The target is an aspartate/glutamate/uridylate kinase domain-containing protein from Gammaproteobacteria, and the binder is a nanobody.

Target sequence: MSVIIIKLGGSLMRSAELSSWLKSINSVSINSNIIIVPGGGEFADSVRSLQKTHELGDVTAHKMALLAMCQYGYLLAGMNSKLYIVDGIDLLPSHLGKNVPLIWLPTALIDDDSEIAANWDFTSDSIALWLATKLSATKLVLVKSVELNDAKESIRNHINNHSIDQGFQKLSELYQGEILFFEKSQASNLLDLI

Starting nanobody: QVQLQESGGGLVQAGGSLRLSCAASGSTFGLNSMDWDRQAPGKQRELVATINILGNAKYADSVKGRFTISRDNAKNTVYLQMNSLKPEDTAVYYCNALQIRLSGTLTRYWGQGTQVTVSS

Computed backbone of the complex, before any changes:
Amino acid sequence: MSVIIIKLGGSLMRSAELSSWLKSINSVSINSNIIIVPGGGEFADSVRSLQKTHELGDVTAHKMALLAMCQYGYLLAGMNSKLYIVDGIDLLPSHLGKNVPLIWLPTALIDDDSEIAANWDFTSDSIALWLATKLSATKLVLVKSVELNDAKESIRNHINNHSIDQGFQKLSELYQGEILFFEKSQASNLLDLI
Amino acid sequence: QVQLQESGGGLVQAGGSLRLSCAASGSTFGLNSMDWDRQAPGKQRELVATINILGNAKYADSVKGRFTISRDNAKNTVYLQMNSLKPEDTAVYYCNALQIRLSGTLTRYWGQGTQVTVSS
């Protein structure tokens, strides 16, 4: 059983392109196991602002950011009734193979202090890559707001631009599938991957 | 930290069956694969079977068709059903699990092992 992970970032949240992405995901799910990882979007922006205002510790802010991803996940499900929410990892196998795109909520990470009790920084991209590594996904699709010319250069630029996201760098070395960067207007190109 | 507890080993006649269990406890969220290895006296430890969280399994050639690995994610438990046992299957069987943290750090956890003895 193989899966494709598609991370829908915050840059899509208010864009006209979001509906196009959900349509394309529905189309490819007919022949592929699709798991959506929601970004944080504006919900995570509020977390960062409140962390600064109240001088919140990183553990608290990271838990709030994971909840922000859950809020975005419910927004996506509210926009398209064909998407099915799966809360946690243990239920993923039972929902795969049914031609239904799944939205994965990272709720189990919120309660696992050994993953969060870190002097390290991670993003929704790192969480998506971690899930891709854990599931041995064949493809991880990251939707970005800028056009990218080369997948390897795009991974290197992502790491360089997020110099504190060392988890993504280490996970990218472990992950054996393909990492693909799409610009937000390229929703129709998703069909070409299948 | 992850703790692994094996059970189900013992003495069985050739052609018989055993079912091993391995329960994982502690910080199990980050576990990627769960494996059974074995080590016969005087031999190197070898991988017997591996299973990922989706239930995709791989087997050593020496046990294909006779052994089945399975996983209950809700119980964080992995099983090894061993059928058509042969004296050469006699070994200590070790459960082990790979944890991949969000940081990318790898840790492998090992159980204490359970003895399987197959008499001719």
């Amino acid at each position: 059983m193989s899966v494709i992970i598609i991370k829908l970032g915050g840059s899509l949240m208010r864009s006209a392109e979001l509906s196009s992405w959900l349509k394309s995901i529905n189309s490819v799910s007919i022949n592929s196991n699709i798991i959506i990882v929601p970004g944080g979007g504006e919900f995570a922006d509020s977390v960062r602002s409140l962390q600064k205002t109240h001088e919140l510790g990183d553990v608290t802010a990271h838990k709030m950011a994971l909840l922000a991803m859950c809020q975005y996940g419910y927004l996506l499900a509210g926009m398209n009734s064909k998407l099915y929410i799966v809360d946690g990892i243990d239920l993923l196998p039972s929902h795969l193979g049914k031609n239904v795109p799944l939205i994965w909520l990272p709720t189990a990470l919120i309660d696992d202090d050994s993953e969060i009790a870190a002097n390290w920084d991670f993003t929704s991209d790192s969480i998506a890559l971690w899930l891709a590594t854990k599931l041995s996904a064949t493809k991880l699709v990251l939707v970005k707001s800028v056009e990218l010319n080369d997948a390897k250069e795009s991974i290197r630029n992502h790491i360089n631009n997020h110099s504190i996201d060392q988890g993504f760098q280490k996970l990218s070395e472990l992950y054996q599938g393909e990492i693909l960067f799409f610009e937000k207007s390229q929703a129709s190109n998703l069909l070409d991957l299948i | 930290q992850v703790q692994l507890q094996e059970s189900g080993g013992g003495l069985v006649q050739a052609g018989g069956s055993l079912r091993l269990s391995c329960a994982a406890s502690g910080s199990t969220f980050g576990l990627n694969s769960m494996d059974w290895d074995r080590q016969a006296p005087g031999k190197q430890r070898e991988l017997v079977a591996t299973i990922n969280i989706l239930g995709n399994a791989k087997y050593a050639d020496s046990v294909k068709g006779r052994f089945t690995i399975s996983r209950d994610n809700a119980k964080n438990t992995v099983y090894l059903q061993m059928n058509s046992l042969k004296p050469e299957d006699t070994a200590v069987y070790y459960c082990n699990a790979l944890q991949i943290r969000l940081s990318g750090t790898l840790t492998r956890y090992w159980g204490q092992g359970t003895q399987v003895t197959v008499s001719s």

The site is mostly helical, mixing hydrophobic target residues such as Ile89, Leu109 and Trp130 with charged ones such as Asp90, Glu115 and Lys134. Numbering runs sequentially along each chain rather than by an antibody scheme. All structures and outcomes here are inferred from computational predictions, not measured. Each round makes substitutions in the current lead, initially the starting nanobody, and is judged against it.

In round 1, binder Asn32 (CDR1) rests against target Lys134, while Ser103 (CDR3) grazes target Gln166, Gly167 and Lys170. Is the Asn32Met/Ser103Phe variant predicted to be a weaker or stronger partner?

Weaker, it appears, so the lead stays. Met32 has no steady contact, although Phe103 reaches target Asn119, Asp121, Phe122 and Gly167. The added packing may not repay the lost lysine contact, but either substitution could be responsible.

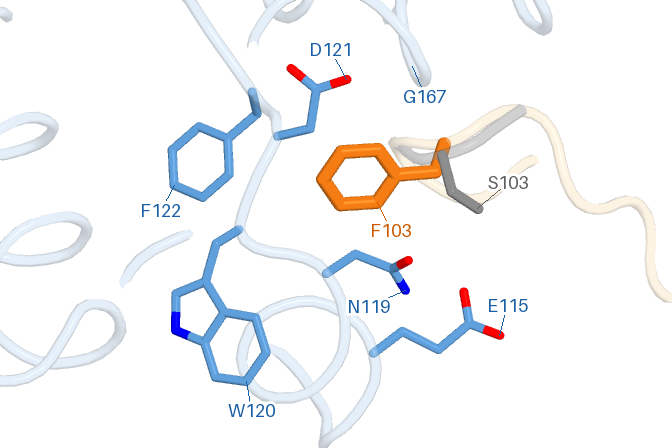
Ser103Phe near target Asn119, Asp121 and Phe122, with the old side chain gray, the new one orange and target residues blue. The close-ups each come from a single predicted structure, whose polar contacts are dashed; the text follows the consensus of the predictions, so the two can differ.

Binder Leu54 (CDR2) lies against target Leu96 and Leu135, and the backbone of Ile100 (CDR3) hydrogen-bonds to target Trp130. Will Leu54Gly with Ile100Pro let the modelled binder engage more strongly?

No, far less strongly, and both are dropped. The variant cannot be placed reliably on the target. Glycine removes a hydrophobic side chain, while proline restricts the backbone and lacks an amide hydrogen, so either could undermine the fit.

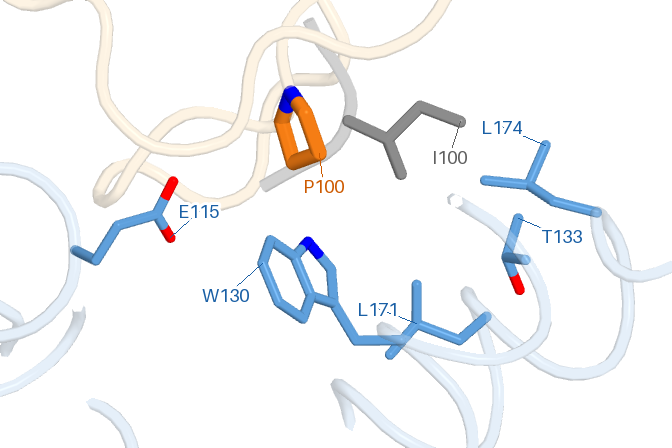
Ile100Pro, laid onto the earlier design's pose, near target Trp130, Thr133 and Leu174.

Binder Leu31 (CDR1) only brushes target Lys134, whereas Leu102 (CDR3) nestles among target Leu109, Glu115, Phe122, Ile127 and Trp130. Would you classify Leu31Phe/Leu102Asp as affinity-enhancing, affinity-reducing or neutral in prediction?

Sharply affinity-reducing, as predicted, so the lead is unchanged. No dependable binding arrangement emerges. The likelier cause is Asp102, since burying a charge among hydrophobic side chains and beside a glutamate is costly.

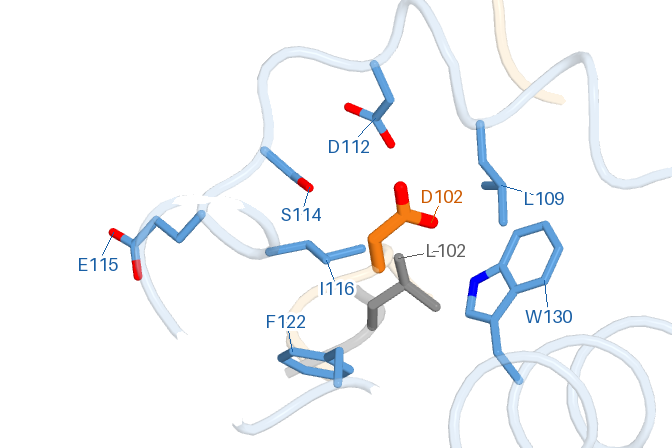
Leu102Asp among target Leu109, Glu115, Phe122 and Trp130.

Binder Phe29 (CDR1) covers target Ile89, Ala108, Leu109 and Trp130, and Ser103 sits loosely by target Gly167. Does Phe29Met with Ser103Gly tend to improve or spoil predicted binding?

It seems to do neither, and is not kept. Met29 trades target Ile89 for Glu115 and retains the other contacts, while Gly103 remains peripheral. Binder Arg101 gains a salt bridge to target Glu115 without net benefit. Position 29 apparently needs no aromatic ring.

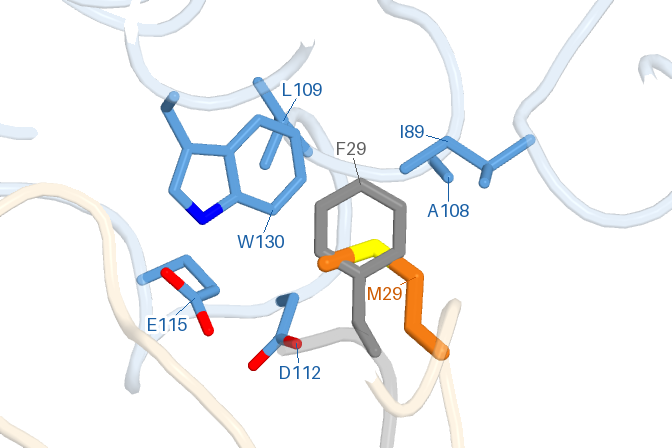
Phe29Met beside target Ala108, Leu109 and Trp130.

Binder Leu31 skims target Lys134, and Ile53 (CDR2) contacts target Ile89 and Lys134. Is the Leu31Asn/Ile53Leu variant expected to be a weaker or stronger partner?

Stronger, it appears, and it becomes the current lead. Asn31 meets target Ile89 and hydrogen-bonds through its backbone to target Lys134. Leu53 lies against target Ile89 and Leu135, and neighbouring Leu54 picks up target Val3. The new bond and shifted hydrophobic packing may both help, outweighing contacts lost by binder Asn32 and Asn73.

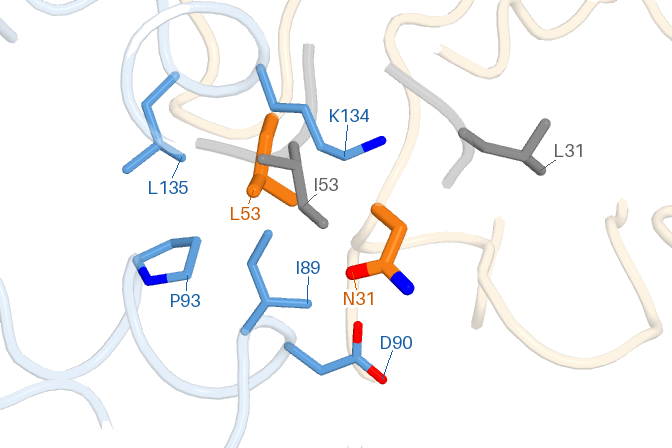
Ile53Leu and Leu31Asn near target Ile89, Lys134 and Leu135.

Binder Asn56 (CDR2) hydrogen-bonds to the backbone of target Met1, and Leu102 occupies the pocket by target Phe122, Ile127 and Trp130. Will Asn56Asp with Leu102Phe strengthen the computed engagement?

No, it weakens greatly, and the lead stands. Asp56 hardly reaches target Met1, and Phe102 exchanges target Leu109 for Ile116. Binder Asn31 also loses its backbone bond. The ring is hydrophobic, but may be too bulky to fit without shifting the loops.

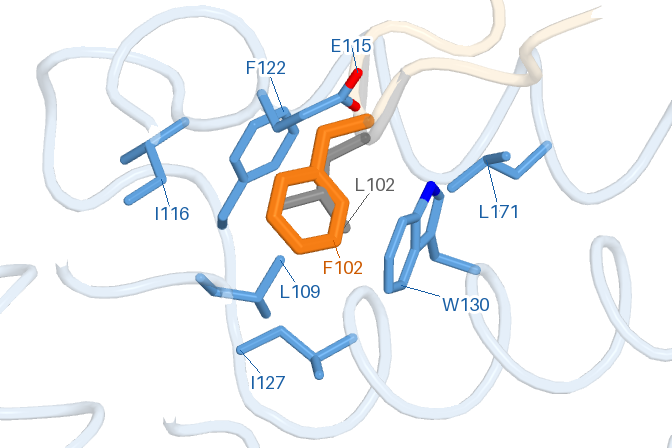
Leu102Phe among target Ile116, Phe122, Ile127 and Trp130.

Binder Asn31 touches target Ile89 and bonds to target Lys134, while Leu106 (CDR3) leans on target Leu174. Is Asn31Phe/Leu106Gln predicted to be affinity-enhancing, affinity-reducing or neutral?

Affinity-enhancing in the model, so both are carried forward. Phe31 only grazes target Lys134, but the binder's Gly30 backbone and Asn32 now hydrogen-bond to that lysine, and Phe29 gains contact with target Trp130. Gln106 still meets target Leu174. The benefit may come from CDR1 settling differently, more than from the new side chains' own contacts.

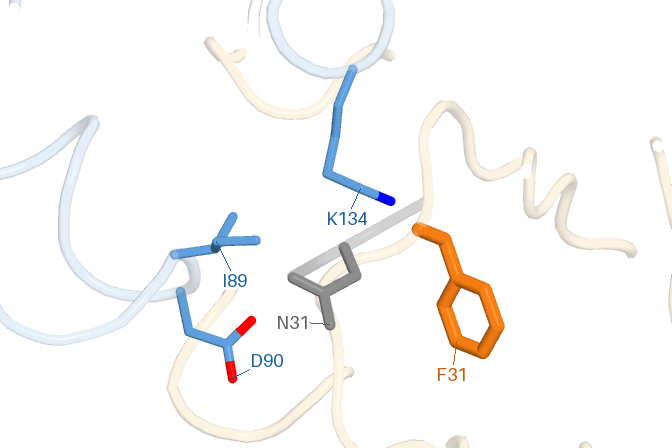
Asn31Phe near target Ile89, Asp90 and Lys134.

Binder Asn32 now both touches and hydrogen-bonds to target Lys134, and Gly104 (CDR3) hovers by target Lys170, Leu171 and Leu174. Does Asn32Trp with Gly104Asn tend to improve or spoil modelled binding?

It tends to spoil it badly, and is discarded. Trp32 loses the hydrogen bond and nearly all contact with the lysine, though Asn104 settles against target Lys170 and Leu171. Together with round 1, this suggests that position 32 suits a small polar residue, although neither round isolates it.

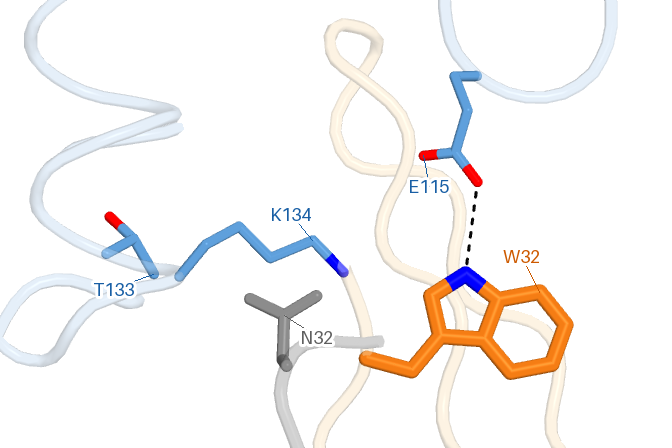
Asn32Trp near target Thr133 and Lys134.

Binder Thr28 (CDR1) lightly touches target Ala108, and Leu102 sits against target Phe122, Ile127 and Trp130. Is the Thr28Met/Leu102Val variant a weaker or stronger partner in prediction?

Apparently neither, so the lead remains. Met28 finds no lasting contact. Val102 keeps target Trp130 and otherwise shifts to Leu109, Ile116 and Ser126 of the target. The pocket seems to accept a smaller aliphatic side chain.

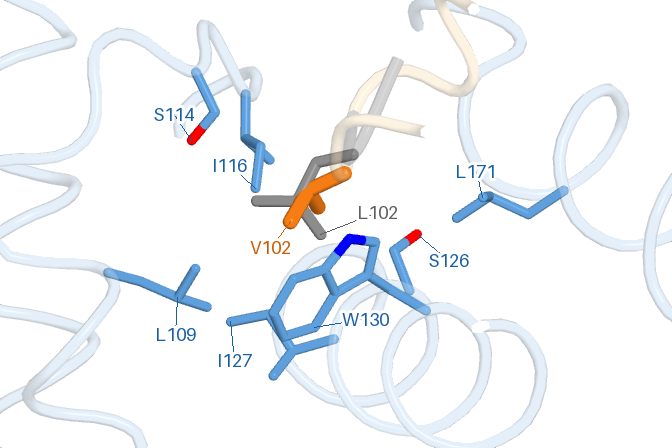
Leu102Val among target Leu109, Ile116, Ser126 and Trp130.

Binder Phe29 rests on target Ala108, Leu109 and Trp130, and Asn56 bonds to the backbone of target Met1. Will Phe29Ser with Asn56Glu let the modelled binder engage more strongly?

No, about as strongly, and neither is adopted. Ser29 still touches target Trp130 and hydrogen-bonds to target Asp112 and, through its backbone, Lys134. Binder Ser27 and Thr28 also bond to that aspartate, while Glu56 has no stable partner. The polar network may compensate for the lost packing.

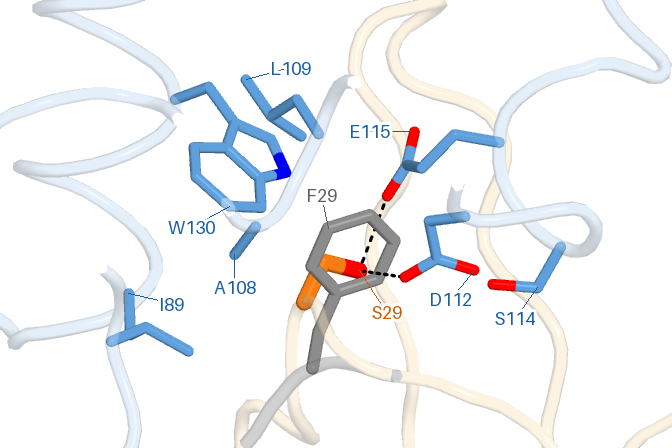
Phe29Ser near target Ala108, Asp112 and Trp130.

The backbone of binder Gly30 (CDR1) bonds to target Lys134, and Asn56 to the backbone of target Met1. How would you classify the expected effect of Gly30Ala/Asn56Asp on affinity: enhancing, reducing or neutral?

Neutral, leaving the lead in place. Both bonds survive, and Ala30 adds a backbone bond to target Asp90. Tolerance of Asp56 here points toward Phe102 as the problem in round 6, though the backgrounds differ.

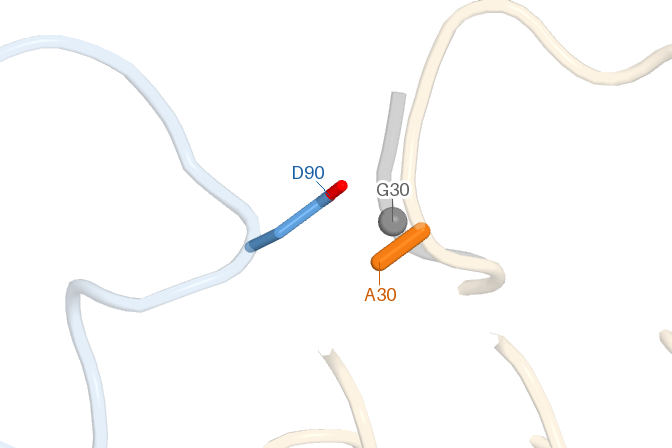
Gly30Ala beside target Asp90.

Binder Ile100 makes a backbone bond to target Trp130 and touches target Leu174, while Leu102 fills the pocket by target Phe122 and Ile127. Does Ile100Pro with Leu102Lys tend to improve or spoil predicted binding?

It tends to spoil it severely, and is rejected. Pro100 loses the bond and touches target Glu115 instead. Lys102 leaves the pocket for a salt bridge with target Asp113 and a backbone bond with target Ser114. These polar contacts apparently cannot replace the loop's hold around the tryptophan.

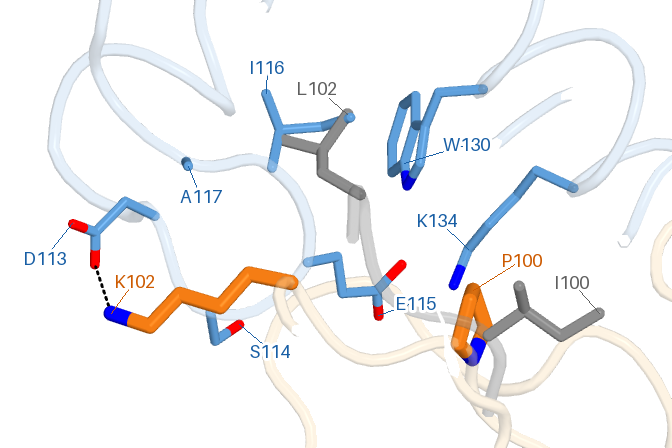
Leu102Lys and Ile100Pro near target Asp113, Ser114 and Glu115, with the old binder laid onto the new pose.

Binder Leu54 contacts target Val3, Pro93 and Leu135, and Arg101 (CDR3) forms a salt bridge with target Glu115. Is the Leu54Tyr/Arg101Lys variant computed to be a weaker or stronger partner?

Much weaker, it appears, so the lead holds. Tyr54 touches target Pro93, Leu96 and Leu135, bonding to the last one's backbone, but binder Asn56 loses its bond. Lys101 meets target Glu115 without the salt bridge. The larger tyrosine may displace CDR2, though the two effects are not separated.

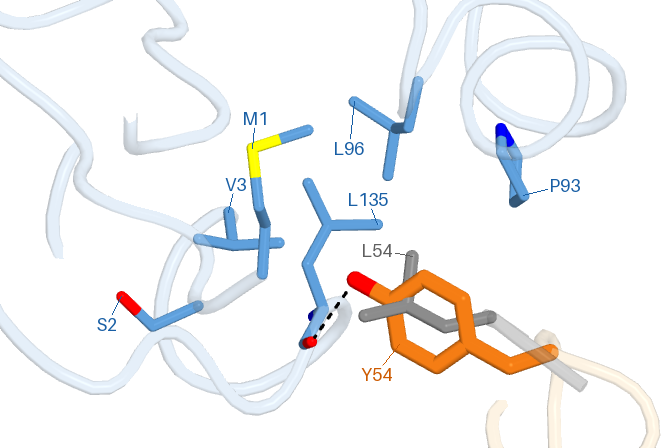
Leu54Tyr near target Val3, Pro93, Leu96 and Leu135.

Binder Asn56 bonds to target Met1, and Ile100 pairs its backbone bond to target Trp130 with packing against target Leu174. Will Asn56Arg with Ile100Arg give stronger predicted engagement?

No, far weaker, and both are set aside. Arg56 scarcely reaches target Met1. Arg100 keeps the backbone bond but loses target Leu174, which hints that a hydrophobic side chain matters here too. Extra positive charge near the target's lysines could also contribute.

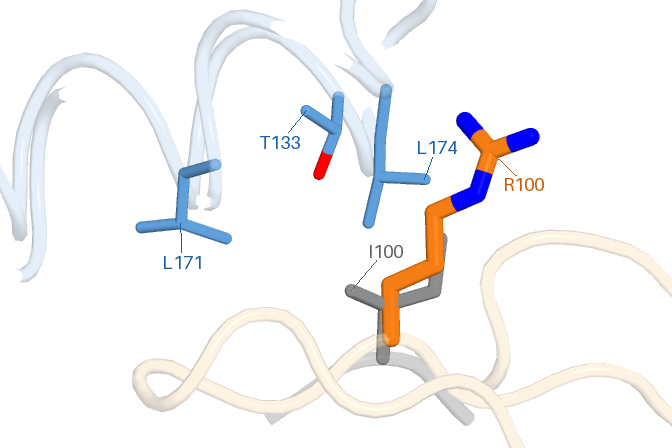
Ile100Arg near target Thr133, Leu171 and Leu174.

Binder Ser103 lies against target Phe122 in the current lead, and Asn56 has its bond to target Met1. Would you expect Asn56Ile/Ser103Leu to be affinity-enhancing, affinity-reducing or neutral?

Affinity-reducing in prediction, so it is not retained. Isoleucine's side chain cannot supply that hydrogen bond, and Leu103 moves against target Glu115 and Gly167 as binder Arg101 loses its packing on the glutamate. As in round 1, bulk at position 103 may be unwelcome.

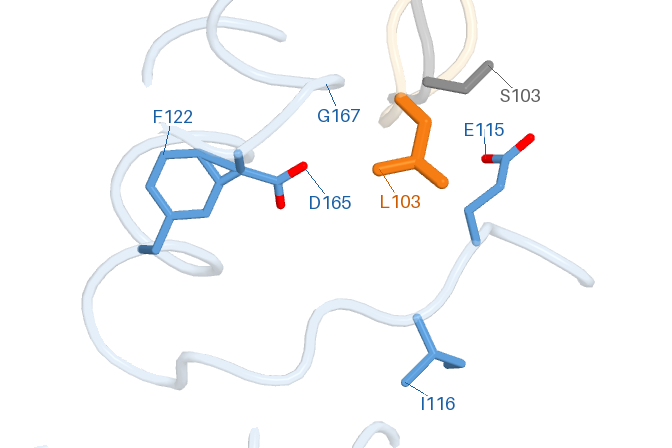
Ser103Leu near target Glu115, Phe122 and Gly167.

Binder Arg101 pairs its charge with target Glu115, and Gln106 rests on target Leu174. Does Arg101Tyr with Gln106Trp tend to improve or spoil computed binding?

It seems to do neither, and the lead is unchanged. Each aromatic residue touches its predecessor's partner, and binder Gln99 gains a hydrogen bond to target Lys134. The salt bridge looks dispensable, casting more suspicion on Tyr54 in round 13.

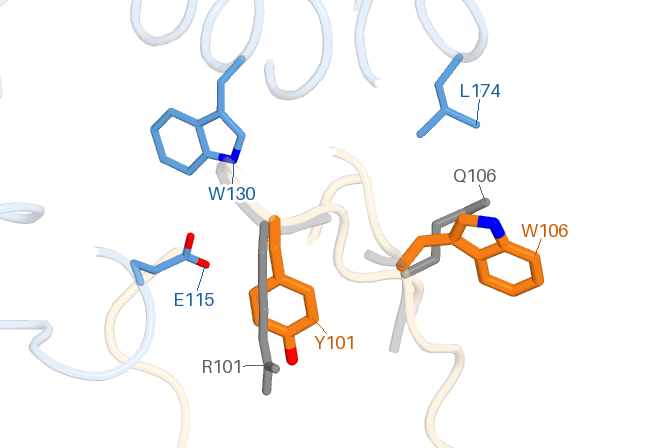
Arg101Tyr and Gln106Trp near target Glu115, Trp130 and Leu174.

Binder Leu53 meets target Lys134 and Leu135, and Leu102 meets target Phe122, Ile127 and Trp130. Is the Leu53Ile/Leu102Tyr variant a weaker or stronger partner in the model?

Weaker, it appears, and it is dropped. Ile53 loses target Leu135. Tyr102 hydrogen-bonds to target His62 and Glu115 but gives up target Ile127. Lost hydrophobic fit at either position may outweigh the new bonds.

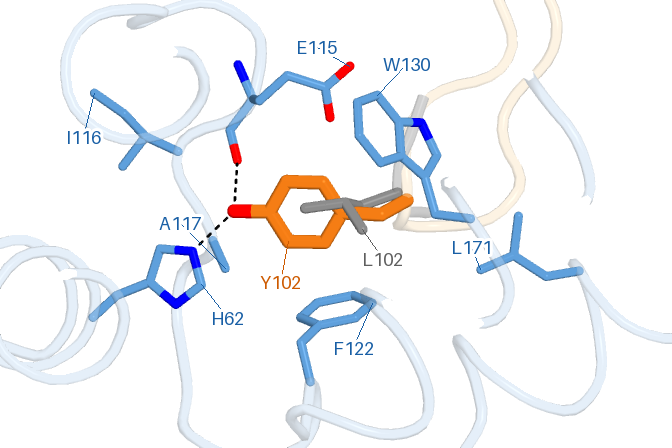
Leu102Tyr among target His62, Glu115, Phe122 and Trp130.

Binder Phe29 sits on target Ala108, Leu109 and Trp130, while Gln99 (CDR3) has no consistent contact. Is Phe29Leu/Gln99Asp predicted to be affinity-enhancing, affinity-reducing or neutral?

Affinity-enhancing in the model, and it becomes the current lead. Leu29 keeps those contacts and adds target Asp112 and Glu115. Asp99 forms a salt bridge with target Lys134, which also gains a bond from the binder's Ile100 backbone. Charge pairing is a plausible reason, though leucine may share the credit.

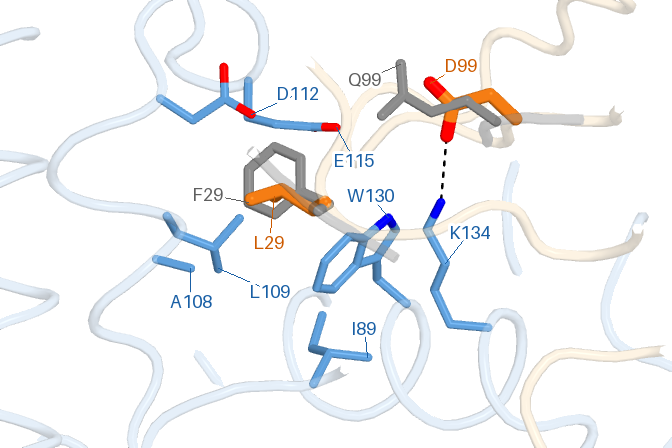
Phe29Leu and Gln99Asp near target Leu109, Trp130 and Lys134.

This lead is the best design overall and is predicted to bind far better than the start. It carries Phe29Leu, Leu31Phe, Ile53Leu, Gln99Asp and Leu106Gln.

Final nanobody: QVQLQESGGGLVQAGGSLRLSCAASGSTLGFNSMDWDRQAPGKQRELVATINLLGNAKYADSVKGRFTISRDNAKNTVYLQMNSLKPEDTAVYYCNALDIRLSGTQTRYWGQGTQVTVSS

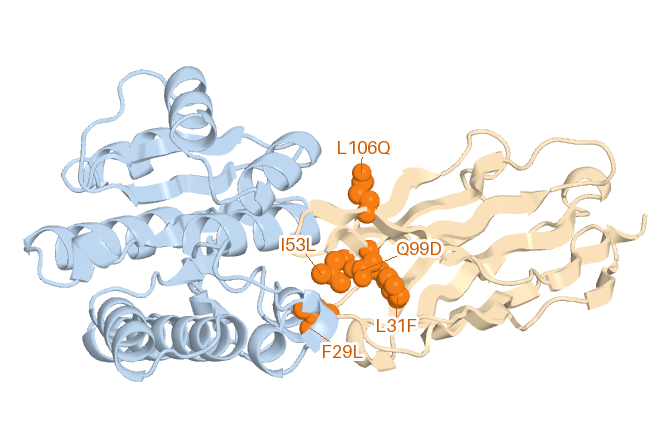
The final complex, with the target pale blue, the binder pale orange and side chains that differ from the start as orange spheres.

Because substitutions come in pairs, preferences at single positions remain inferences. The predictions favor surrounding target Lys134 with polar partners: the binder's backbone at 30 and 100, a small asparagine at 32 and an aspartate at 99. They also favor moderately sized aliphatic side chains on the hydrophobic patches, with leucine or valine at binder position 102 beside target Trp130, isoleucine at 100 against target Leu174, and leucines at 53 and 54 around target Leu135. Binder positions 29, 101 and 106 appear more accommodating, and 56 accepts acidic residues.

The predictions disfavor charged or aromatic residues at binder position 102, proline or arginine at 100, glycine or tyrosine at 54, and bulk at 32 or 103. New contacts seem to be worth little when they disturb the fit around target Trp130 and Lys134.